The surface covered by this minibinder ran along several helices of DivIVA from Tumebacillus. It was a long stretch of leucines, valines and other nonpolar side chains, interspersed with polar and charged ones. The binder, 71 residues long, lay against it with two helices of its own.

Target sequence: MPKITKRSLWGYAPDSVDAVIHTLQTQHDEKIRHLQVELEELTQSNDRLHTEIASLQESMQNTADEQIATMLLQAHLEQTREVYEMLEEIKLLEEKQEEVLEVTHLHKESVVHQVLDKLKQLEVNLQQQVKEGEHGGTSGL

Starting binder: MSEEEKEELKEEISEVFDRVQKLSDILLEMIIKLLEKIGADPEFIEAVRKFHEKSKELLEEAKERLLKLVD

This is the structural model for those sequences.
């Protein structure tokens, strides 16, 4: 990959700094676009699975196993939606990283802690769903 | 944030993500077993598997980006 030394170009005009900034912005925009495509594909899969879950519920013959499978699928779809929202929060922060670094340490810390809190809540919800799935047909005791 | 606080936070983030990944895999395994038991369409089961793999990729991406943000 071609590489230029920024020191040898520093004596020029501010245009070389602008060119570096634009290159970094372009690379950042490419990453965001790639992530958006991935999230869009996941959203389409999520919508498709929701439709099929609704159909499964409608055709259920009132079996406990069908009810548990539907409940667990819905939990998994919700888990994935929460991850998608975490990525959206990170993406918004990355988009605000313009030329200089207007993002303060406090703002970064706030976003990191928000995402971590959501992850801990997701962990608790997953533990509950796994437990319910292990005992979903339980007769007591 | 001090370097010590950063390392503690990164470790906590990694541990929570790893636990969520494990729980998500367990949840999928339970879902697949139940879907097979009730005779769900194999195409639907495969769609669920593909969705899970995409979900895992998304979770890993979130982990990597979040750890980078702490740096």
């Amino acid at each position: 990959m071609p590489k230029i030394t920024k020191r040898s170009l520093w004596g020029y005009a501010p245009d070389s700094v602008d060119a570096v900034i634009h290159t970094l912005q372009t690379q950042h925009d490419e990453k965001i676009r790639h992530l958006q495509v991935e999230l869009e594909e996941l959203t389409q899969s999520n919508d498709r699975l929701h439709t099929e879950i609704a159909s499964l519920q409608e055709s259920m013959q009132n079996t406990a196993d069908e009810q548990i499978a539907t409940m667990l699928l819905q939990a998994h779809l919700e888990q994935t939606r929460e991850v998608y929202e975490m990525l959206e929060e990170i993406k918004l922060l990355e988009e605000k990283q313009e030329e200089v670094l207007e993002v303060t340490h406090l703002h970064k810390e706030s976003v990191v802690h928000q995402v971590l809190d959501k992850l801990k809540q997701l962990e608790v919800n997953l533990q509950q769903q796994v437990k319910e799935g292990e005992h979903g047909g339980t007769s007591g005791l | 944030m001090s370097e010590e606080e950063k390392e503690e936070l990164k470790e906590e983030i990694s541990e929570v993500f790893d636990r969520v990944q494990k729980l998500s895999d367990i949840l999928l395994e339970m879902i697949i077993k139940l879907l097979e038991k009730i005779g769900a369409d194999p195409e639907f089961i495969e769609a669920v598997r593909k969705f899970h793999e995409k979900s895992k990729e998304l979770l890993e991406e979130a982990k990597e980006r979040l750890l980078k943000l702490v740096d």

All structures and outcomes here were computed rather than measured, with each effect judged by comparing predicted interfaces. Every variant was built on the best design so far, called the reference, and replacements always refer to binder residues.

## Variant 1: L66K

L66, on the binder's second helix, rested against the target's V112 and V115. Replacing it with lysine gave a predicted loss, and the starting design remained the reference. The model could no longer place the binder with confidence, probably because a charged group was poorly suited to a patch of valines.

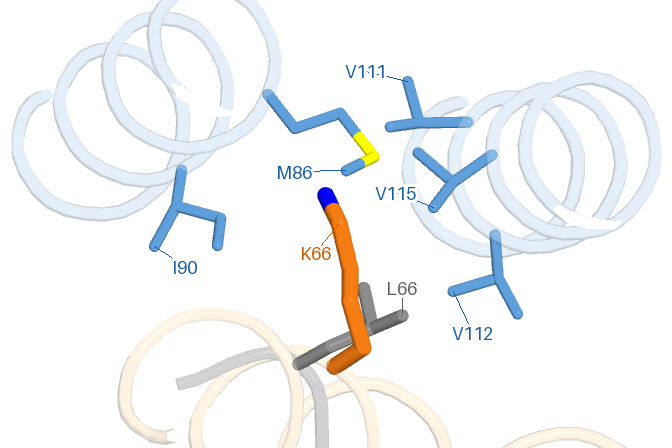
L66K near target M86, I90, V112 and V115, with the old side chain in gray, the new one in orange and target residues in blue. Dashes in these pictures mark polar contacts in a single prediction; the text goes by what most predictions agree on, which may be fewer bonds.

## Variant 2: M30F+F44M

Binder M30 lay against target V130, G133 and E134, while F44 touched target L49, E52 and L73. The pair was predicted to be harmless but no improvement, and was not kept. F30 retained the methionine's partners, whereas M44 held only E52. Both replacements preserved nonpolar character, which may explain the tolerance.

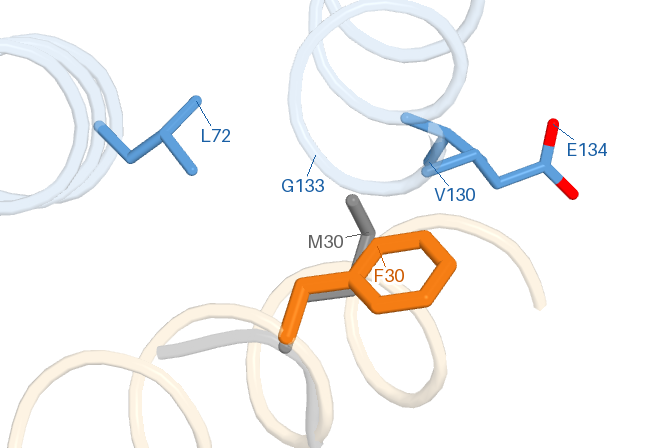
M30F beside target L72, V130, G133 and E134.

## Variant 3: M1H+V70K

Near the binder's two ends, M1 touched target E109 and V70 touched target V112. The model saw little difference, so the reference stood. H1 had no stable partner, while K70 stayed against V112 and formed a salt bridge with E109. That new charge pair brought no net benefit in this combination.

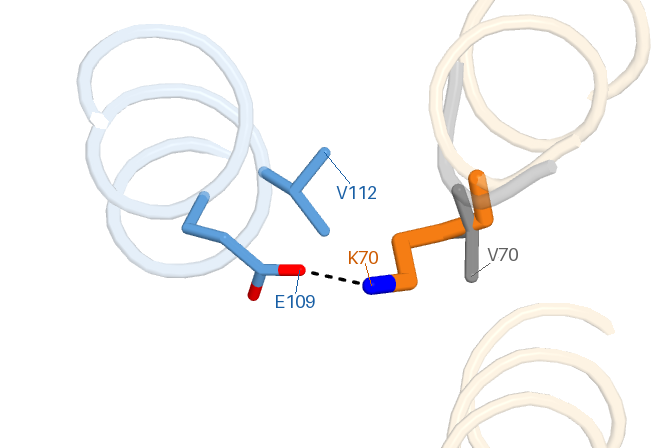
V70K with target E109 and V112.

## Variant 4: I13N+L34S+K37E

On the first helix, I13 contacted target L116, L34 covered target D65, I68 and A69, and K37 formed a salt bridge with D65. This variant was less likely to bind, by the model, and was dropped. No reliable arrangement of the complex emerged. Lost nonpolar packing and an acid facing D65 were both plausible causes, but could not be separated.

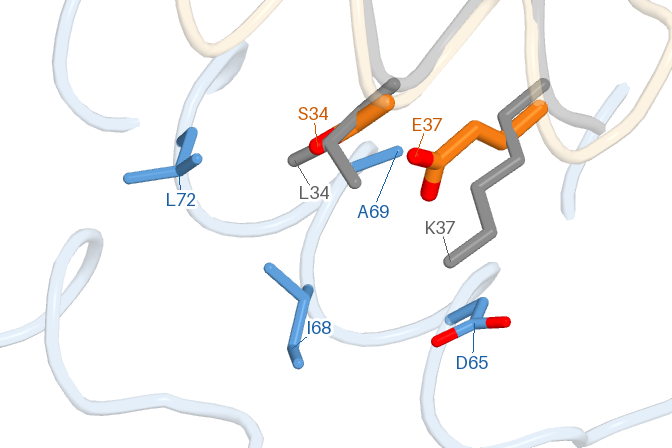
L34S and K37E near target D65, I68, A69 and L72.

## Variant 5: F51L+L69F

Binder F51 sat in a partly polar site formed by target L42, S45, N46, L49, H76, L77 and T80. L69 met target L93 and V112. Exchanging the two residue types was computed to be unfavorable, and the reference was unchanged. The binder's position became uncertain. Both side chains were still hydrophobic, so shape may have been the problem at either site.

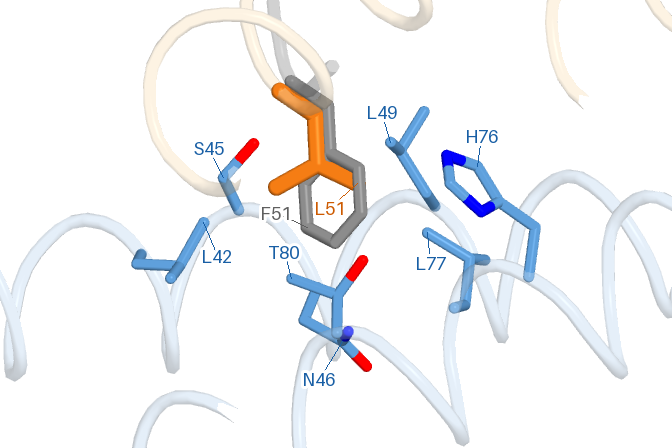
F51L among target L42, S45, N46, L49, H76 and T80.

## Variant 6: M1R+L23I

This variant changed M1, the neighbor of target E109, and L23, which leaned on target L126 and Q127. The prediction hardly moved, and neither replacement was retained. R1 only grazed target H105 and E109. I23 kept both of the leucine's partners, suggesting that the site accepted a differently branched side chain.

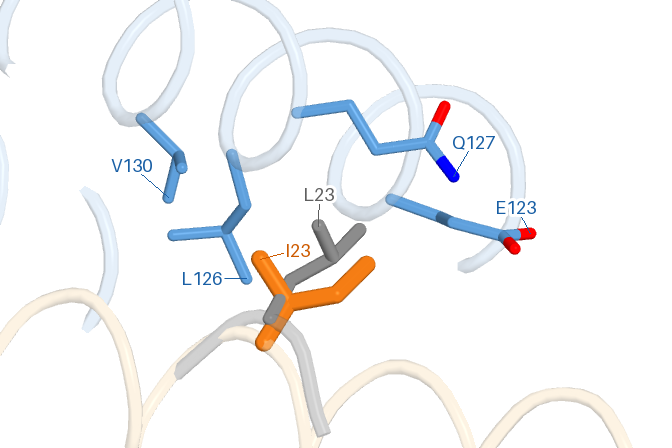
L23I alongside target E123, L126, Q127 and V130.

## Variant 7: L27V+V70E

Binder L27 touched target L72 and H76, and V70 sat against target V112. The replacements were expected neither to help nor to hurt, leaving the reference in place. V27 contacted target L126 and Q129 instead, E70 still reached V112, and binder L69 gained a backbone hydrogen bond to target K108. Position 70 had now accepted either charge, perhaps because it lay at the interface's edge.

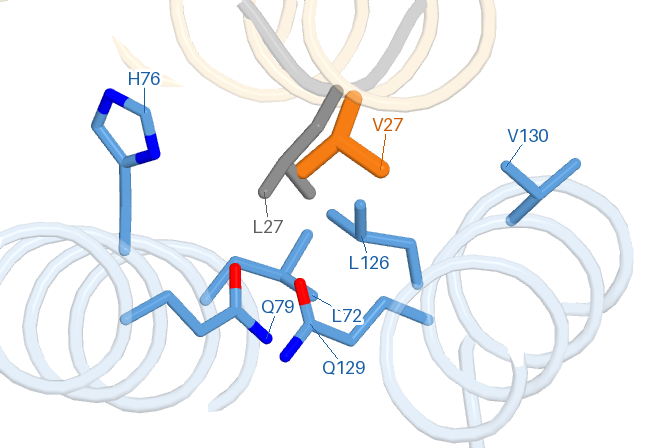
L27V between target L72, H76, L126 and Q129.

## Variant 8: L27K+L34Y+F51N

Three hydrophobic residues changed together: L27 beside target L72 and H76, L34 beside target D65, I68 and A69, and F51 in the mixed site around target S45, N46 and H76. The result was a predicted gain, and this variant became the reference.

K27 kept the leucine's partners, reached target L126 and hydrogen-bonded to target Q79 and Q129. Y34 added contact with target L72 and a hydrogen bond to the backbone of target G133. N51 hydrogen-bonded to S45, N46 and H76 while still touching target L49. Elsewhere, binder K54 gained a salt bridge with target E38, though binder H52 and S55 lost hydrogen bonds. Pairing up the target's polar groups probably helped, but no single replacement could take the credit.

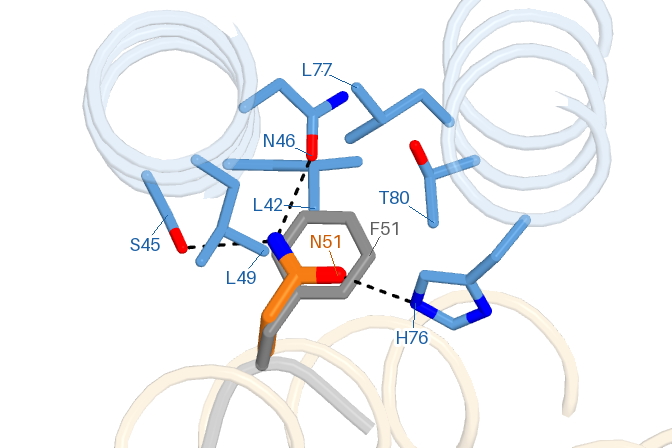
F51N among target L42, S45, N46, L49, H76 and T80.

## Variant 9: L58M

In the new reference, binder L58 nestled against target E38, L42 and L87. Methionine here was predicted to be harmful and was not adopted. It kept L42 and L87 but traded E38 for target L39, and binder K54 lost its salt bridge to E38. The longer, more flexible chain may have fitted less snugly and disturbed that neighboring pair.

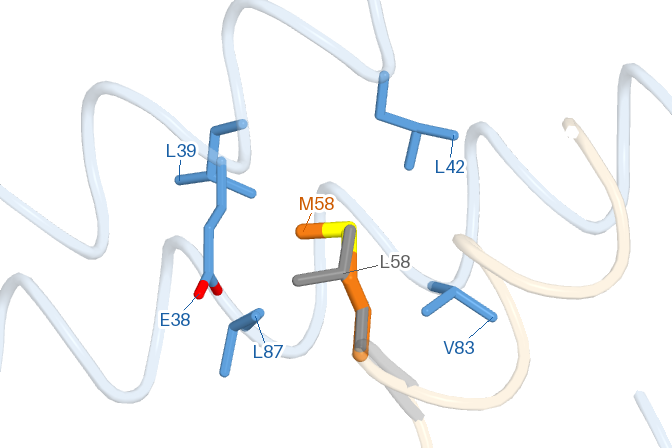
L58M with target E38, L39, L42, V83 and L87.

## Variant 10: F44Y

The ring of binder F44 contacted target L49, E52 and L73. Adding a hydroxyl was expected to hurt, so phenylalanine stayed. The model found no convincing placement for the binder. A hydroxyl pushed among leucines could have been crowded or left without a hydrogen-bond partner.

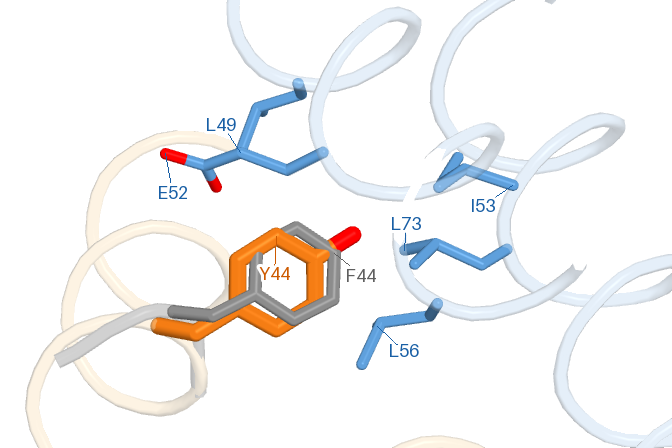
F44Y near target L49, E52, I53, L56 and L73.

## Variant 11: I31L+Y34Q

Binder I31 lay on target L72, L73 and H76. Y34 spanned target D65, I68, A69 and L72 and hydrogen-bonded to the backbone of target G133. A large predicted gain followed, and both replacements passed into the new reference.

L31 kept the same partners. Q34 gave up G133 but hydrogen-bonded to both the side chain and backbone of D65, while still lying against I68, A69 and L72. Glutamine plausibly suited this boundary between an acid and a nonpolar patch, although leucine's shape may also have contributed. The gain came despite binder K27 losing its hydrogen bond to target Q79.

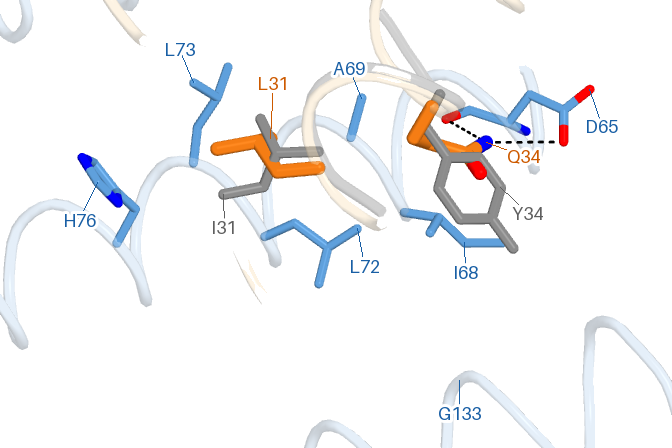
Y34Q and I31L with target D65, I68, A69, L72, L73 and H76.

## Variant 12: L35E+E61Q+L69E

Binder L35 touched target L73, E61 merely brushed target H34, L35 and L87, and L69 rested on target L93 and V112. By the model, this variant was much less likely to bind, and it was discarded.

Binder E35 and Q61 made only glancing contacts. E69 gained a salt bridge with target K108 and a hydrogen bond to target Q97, but lost V112 and sat close to the like charge of target E94. The new polar contacts apparently could not make up for putting acids in place of leucines.

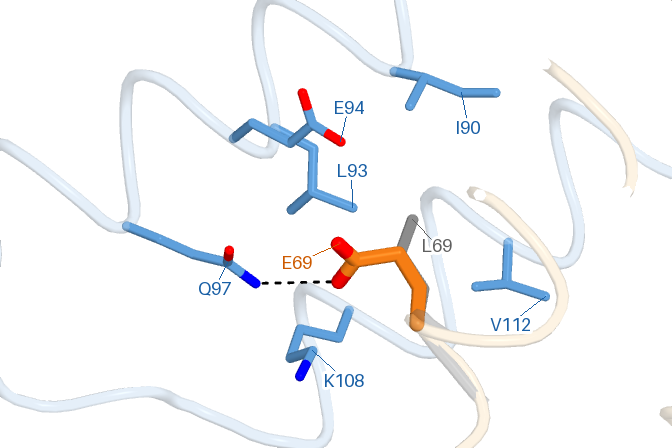
L69E among target L93, E94, Q97, K108 and V112.

## Variant 13: L23N

Binder L23 lay against target L126 and Q127. Asparagine was predicted to be harmless, with no real gain, and leucine was retained. N23 touched only L126, and binder M30 lost contact with target V130. Together with the earlier isoleucine, this suggested that position 23 was forgiving.

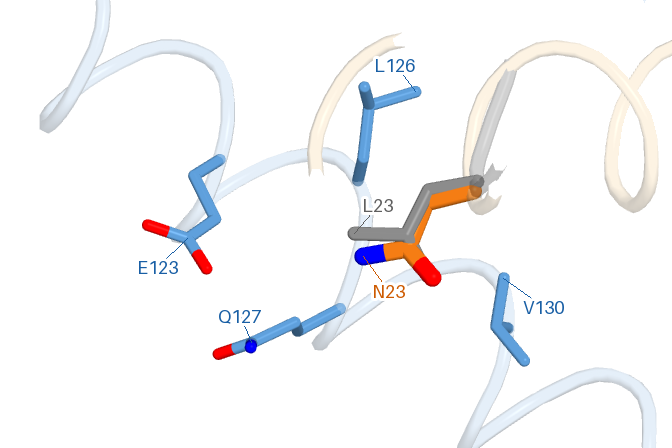
L23N alongside target E123, L126, Q127 and V130.

## Variant 14: I38E+K54E+L69I

Binder I38 touched target D65 and E66, K54 formed salt bridges with target E38 and E41, and L69 contacted target L93 and V112. The combination was computed to be strongly unfavorable and was set aside. The model could not settle on a bound structure. Both new glutamates would have faced acidic residues, making repulsion a likely cause, while the effect of I69 remained unknown.

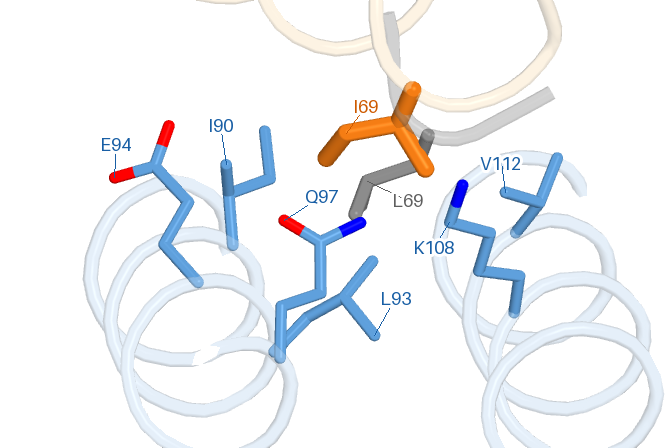
L69I near target I90, L93, E94, K108 and V112.

## Variant 15: I38Y+F44M

Here I38, next to target D65 and E66, changed along with F44, which met target L49, E52 and L73. The predicted loss was large, and the reference held. How the chains fitted together became unclear. F44M had been tolerated in an earlier pair, so suspicion fell on the bulky tyrosine, though the surrounding design had changed since then.

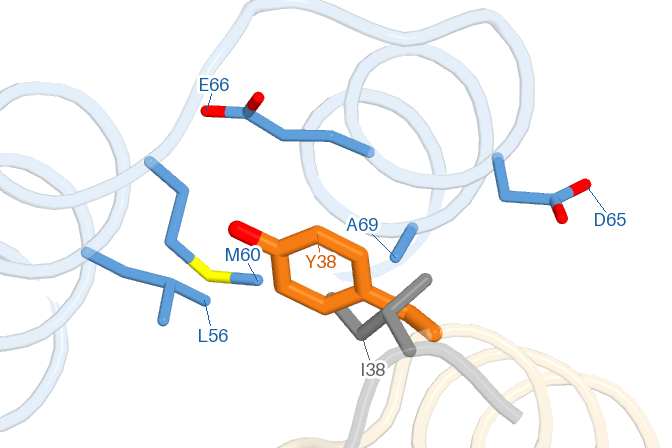
I38Y near target L56, M60, D65, E66 and A69.

## Variant 16: V16A+L59I

Binder V16 contacted target L116, L119 and K120, and L59 touched target V83. These replacements were predicted to be helpful, and both were carried forward.

A16 touched only L119, and I59 stayed on V83. Binder V20 now reached L119 too, while F44 exchanged target L49 for I53. A smaller residue at 16 might have let the helices settle differently, but the contacts did not clearly explain the gain.

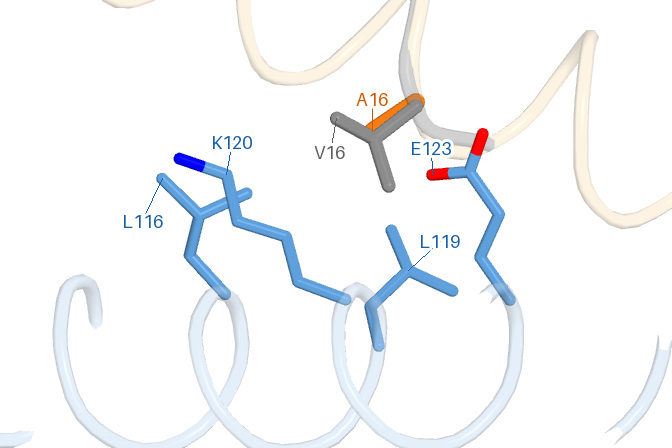
V16A facing target L116, L119, K120 and E123.

## Variant 17: R19S+L58V

Binder R19 formed a salt bridge with target E123, and L58 sat against target E38, L42 and L87. Shortening both was expected to hurt, so neither replacement was kept.

S19 offered E123 only a hydrogen bond. V58 kept L42 and L87 and reached target V83 but lost E38, while binder A62 lost L87. Either the missing charge pair or a poorer fit at 58 could have been responsible.

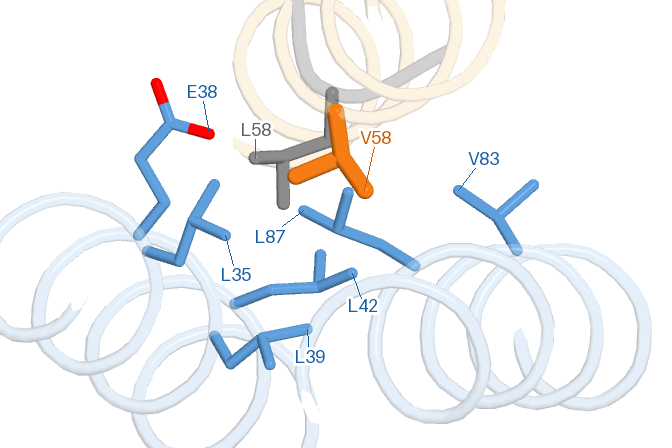
L58V with target E38, L42, V83 and L87.

## Variant 18: A47S

Binder A47 was just within reach of target L49 and E52. With serine, the design was more likely to bind, by the model, and it became the reference. The new hydroxyl hydrogen-bonded to E52, binder F44 regained L49, and binder E12 picked up packing against target K120. Serine probably helped by giving the nearby acid a partner while adding little bulk.

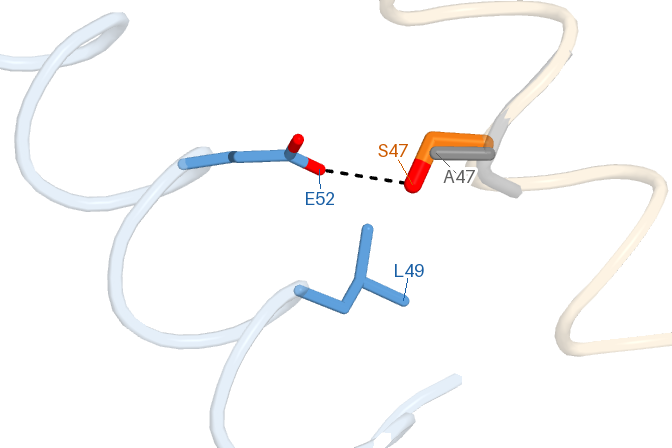
A47S beside target L49 and E52.

## Variant 19: F44Y+R65Q

By now binder F44 was surrounded by target L49, E52, I53, L56 and L73. R65 lay along target K31, L35 and I90, hydrogen-bonded to the K31 backbone and formed a salt bridge with target E94. Replacing both produced a large predicted loss, and the reference stayed.

No dependable model of the complex resulted. Tyrosine at 44 had already been unfavorable alone, and losing the arginine's salt bridge may have added to the cost.

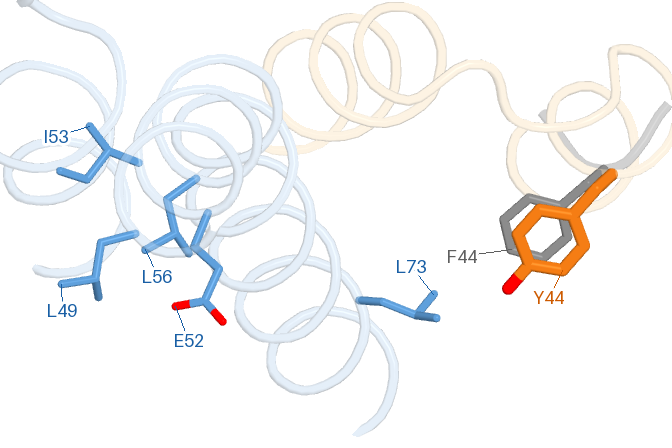
F44Y against target L49, E52, I53, L56 and L73.

## What this target wanted

The best design was variant 18, which carried V16A+L27K+I31L+L34Q+A47S+F51N+L59I relative to the start. Its interface was confidently modelled, and it was predicted to be much more likely to bind than the starting design.

Final binder: MSEEEKEELKEEISEAFDRVQKLSDIKLEMLIKQLEKIGADPEFIESVRKNHEKSKELIEEAKERLLKLVD

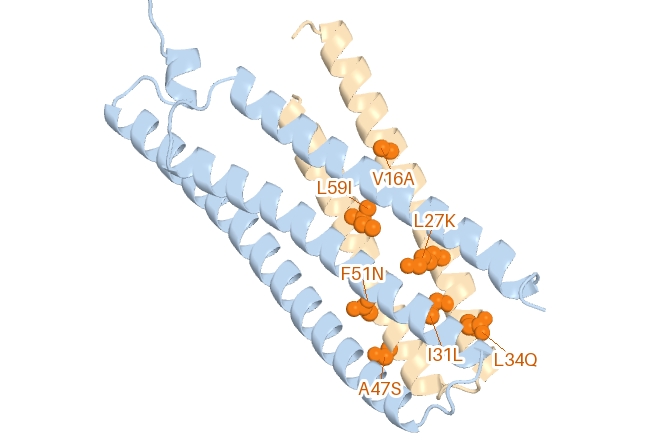
The final complex, with the target in pale blue, the binder in pale orange and side chains that differ from the start as orange spheres.

The predictions favored well-fitted hydrophobic side chains on the target's nonpolar patches. The clearest cases were binder F44 near target L49, I53 and L73, binder L58 near target L42 and L87, and binder L66 on target V112 and V115. Tyrosine, methionine and lysine at those respective positions were each unfavorable alone. Binder L35, I38 and L69 also looked worth preserving, though they were changed only in combinations.

Where the target offered polar groups, the model favored hydrogen-bonding partners: binder S47 for target E52, N51 for target S45, N46 and H76, Q34 for target D65, and K27 for target Q129. Of these, only S47 was tested alone. A small alanine at 16 and branched nonpolar residues at 31 and 59 also came with predicted gains, while positions 1, 23 and 70 tolerated variety.

The predictions also favored keeping positive charges opposite the target's acids: binder R19 at E123, K37 at D65, K54 at E38 and E41, and R65 at E94. Every variant that removed one fared worse, although each carried other replacements too. The changes to avoid, by the model, were acids facing those acidic patches, and charges or ill-fitting shapes at the close-packed hydrophobic sites.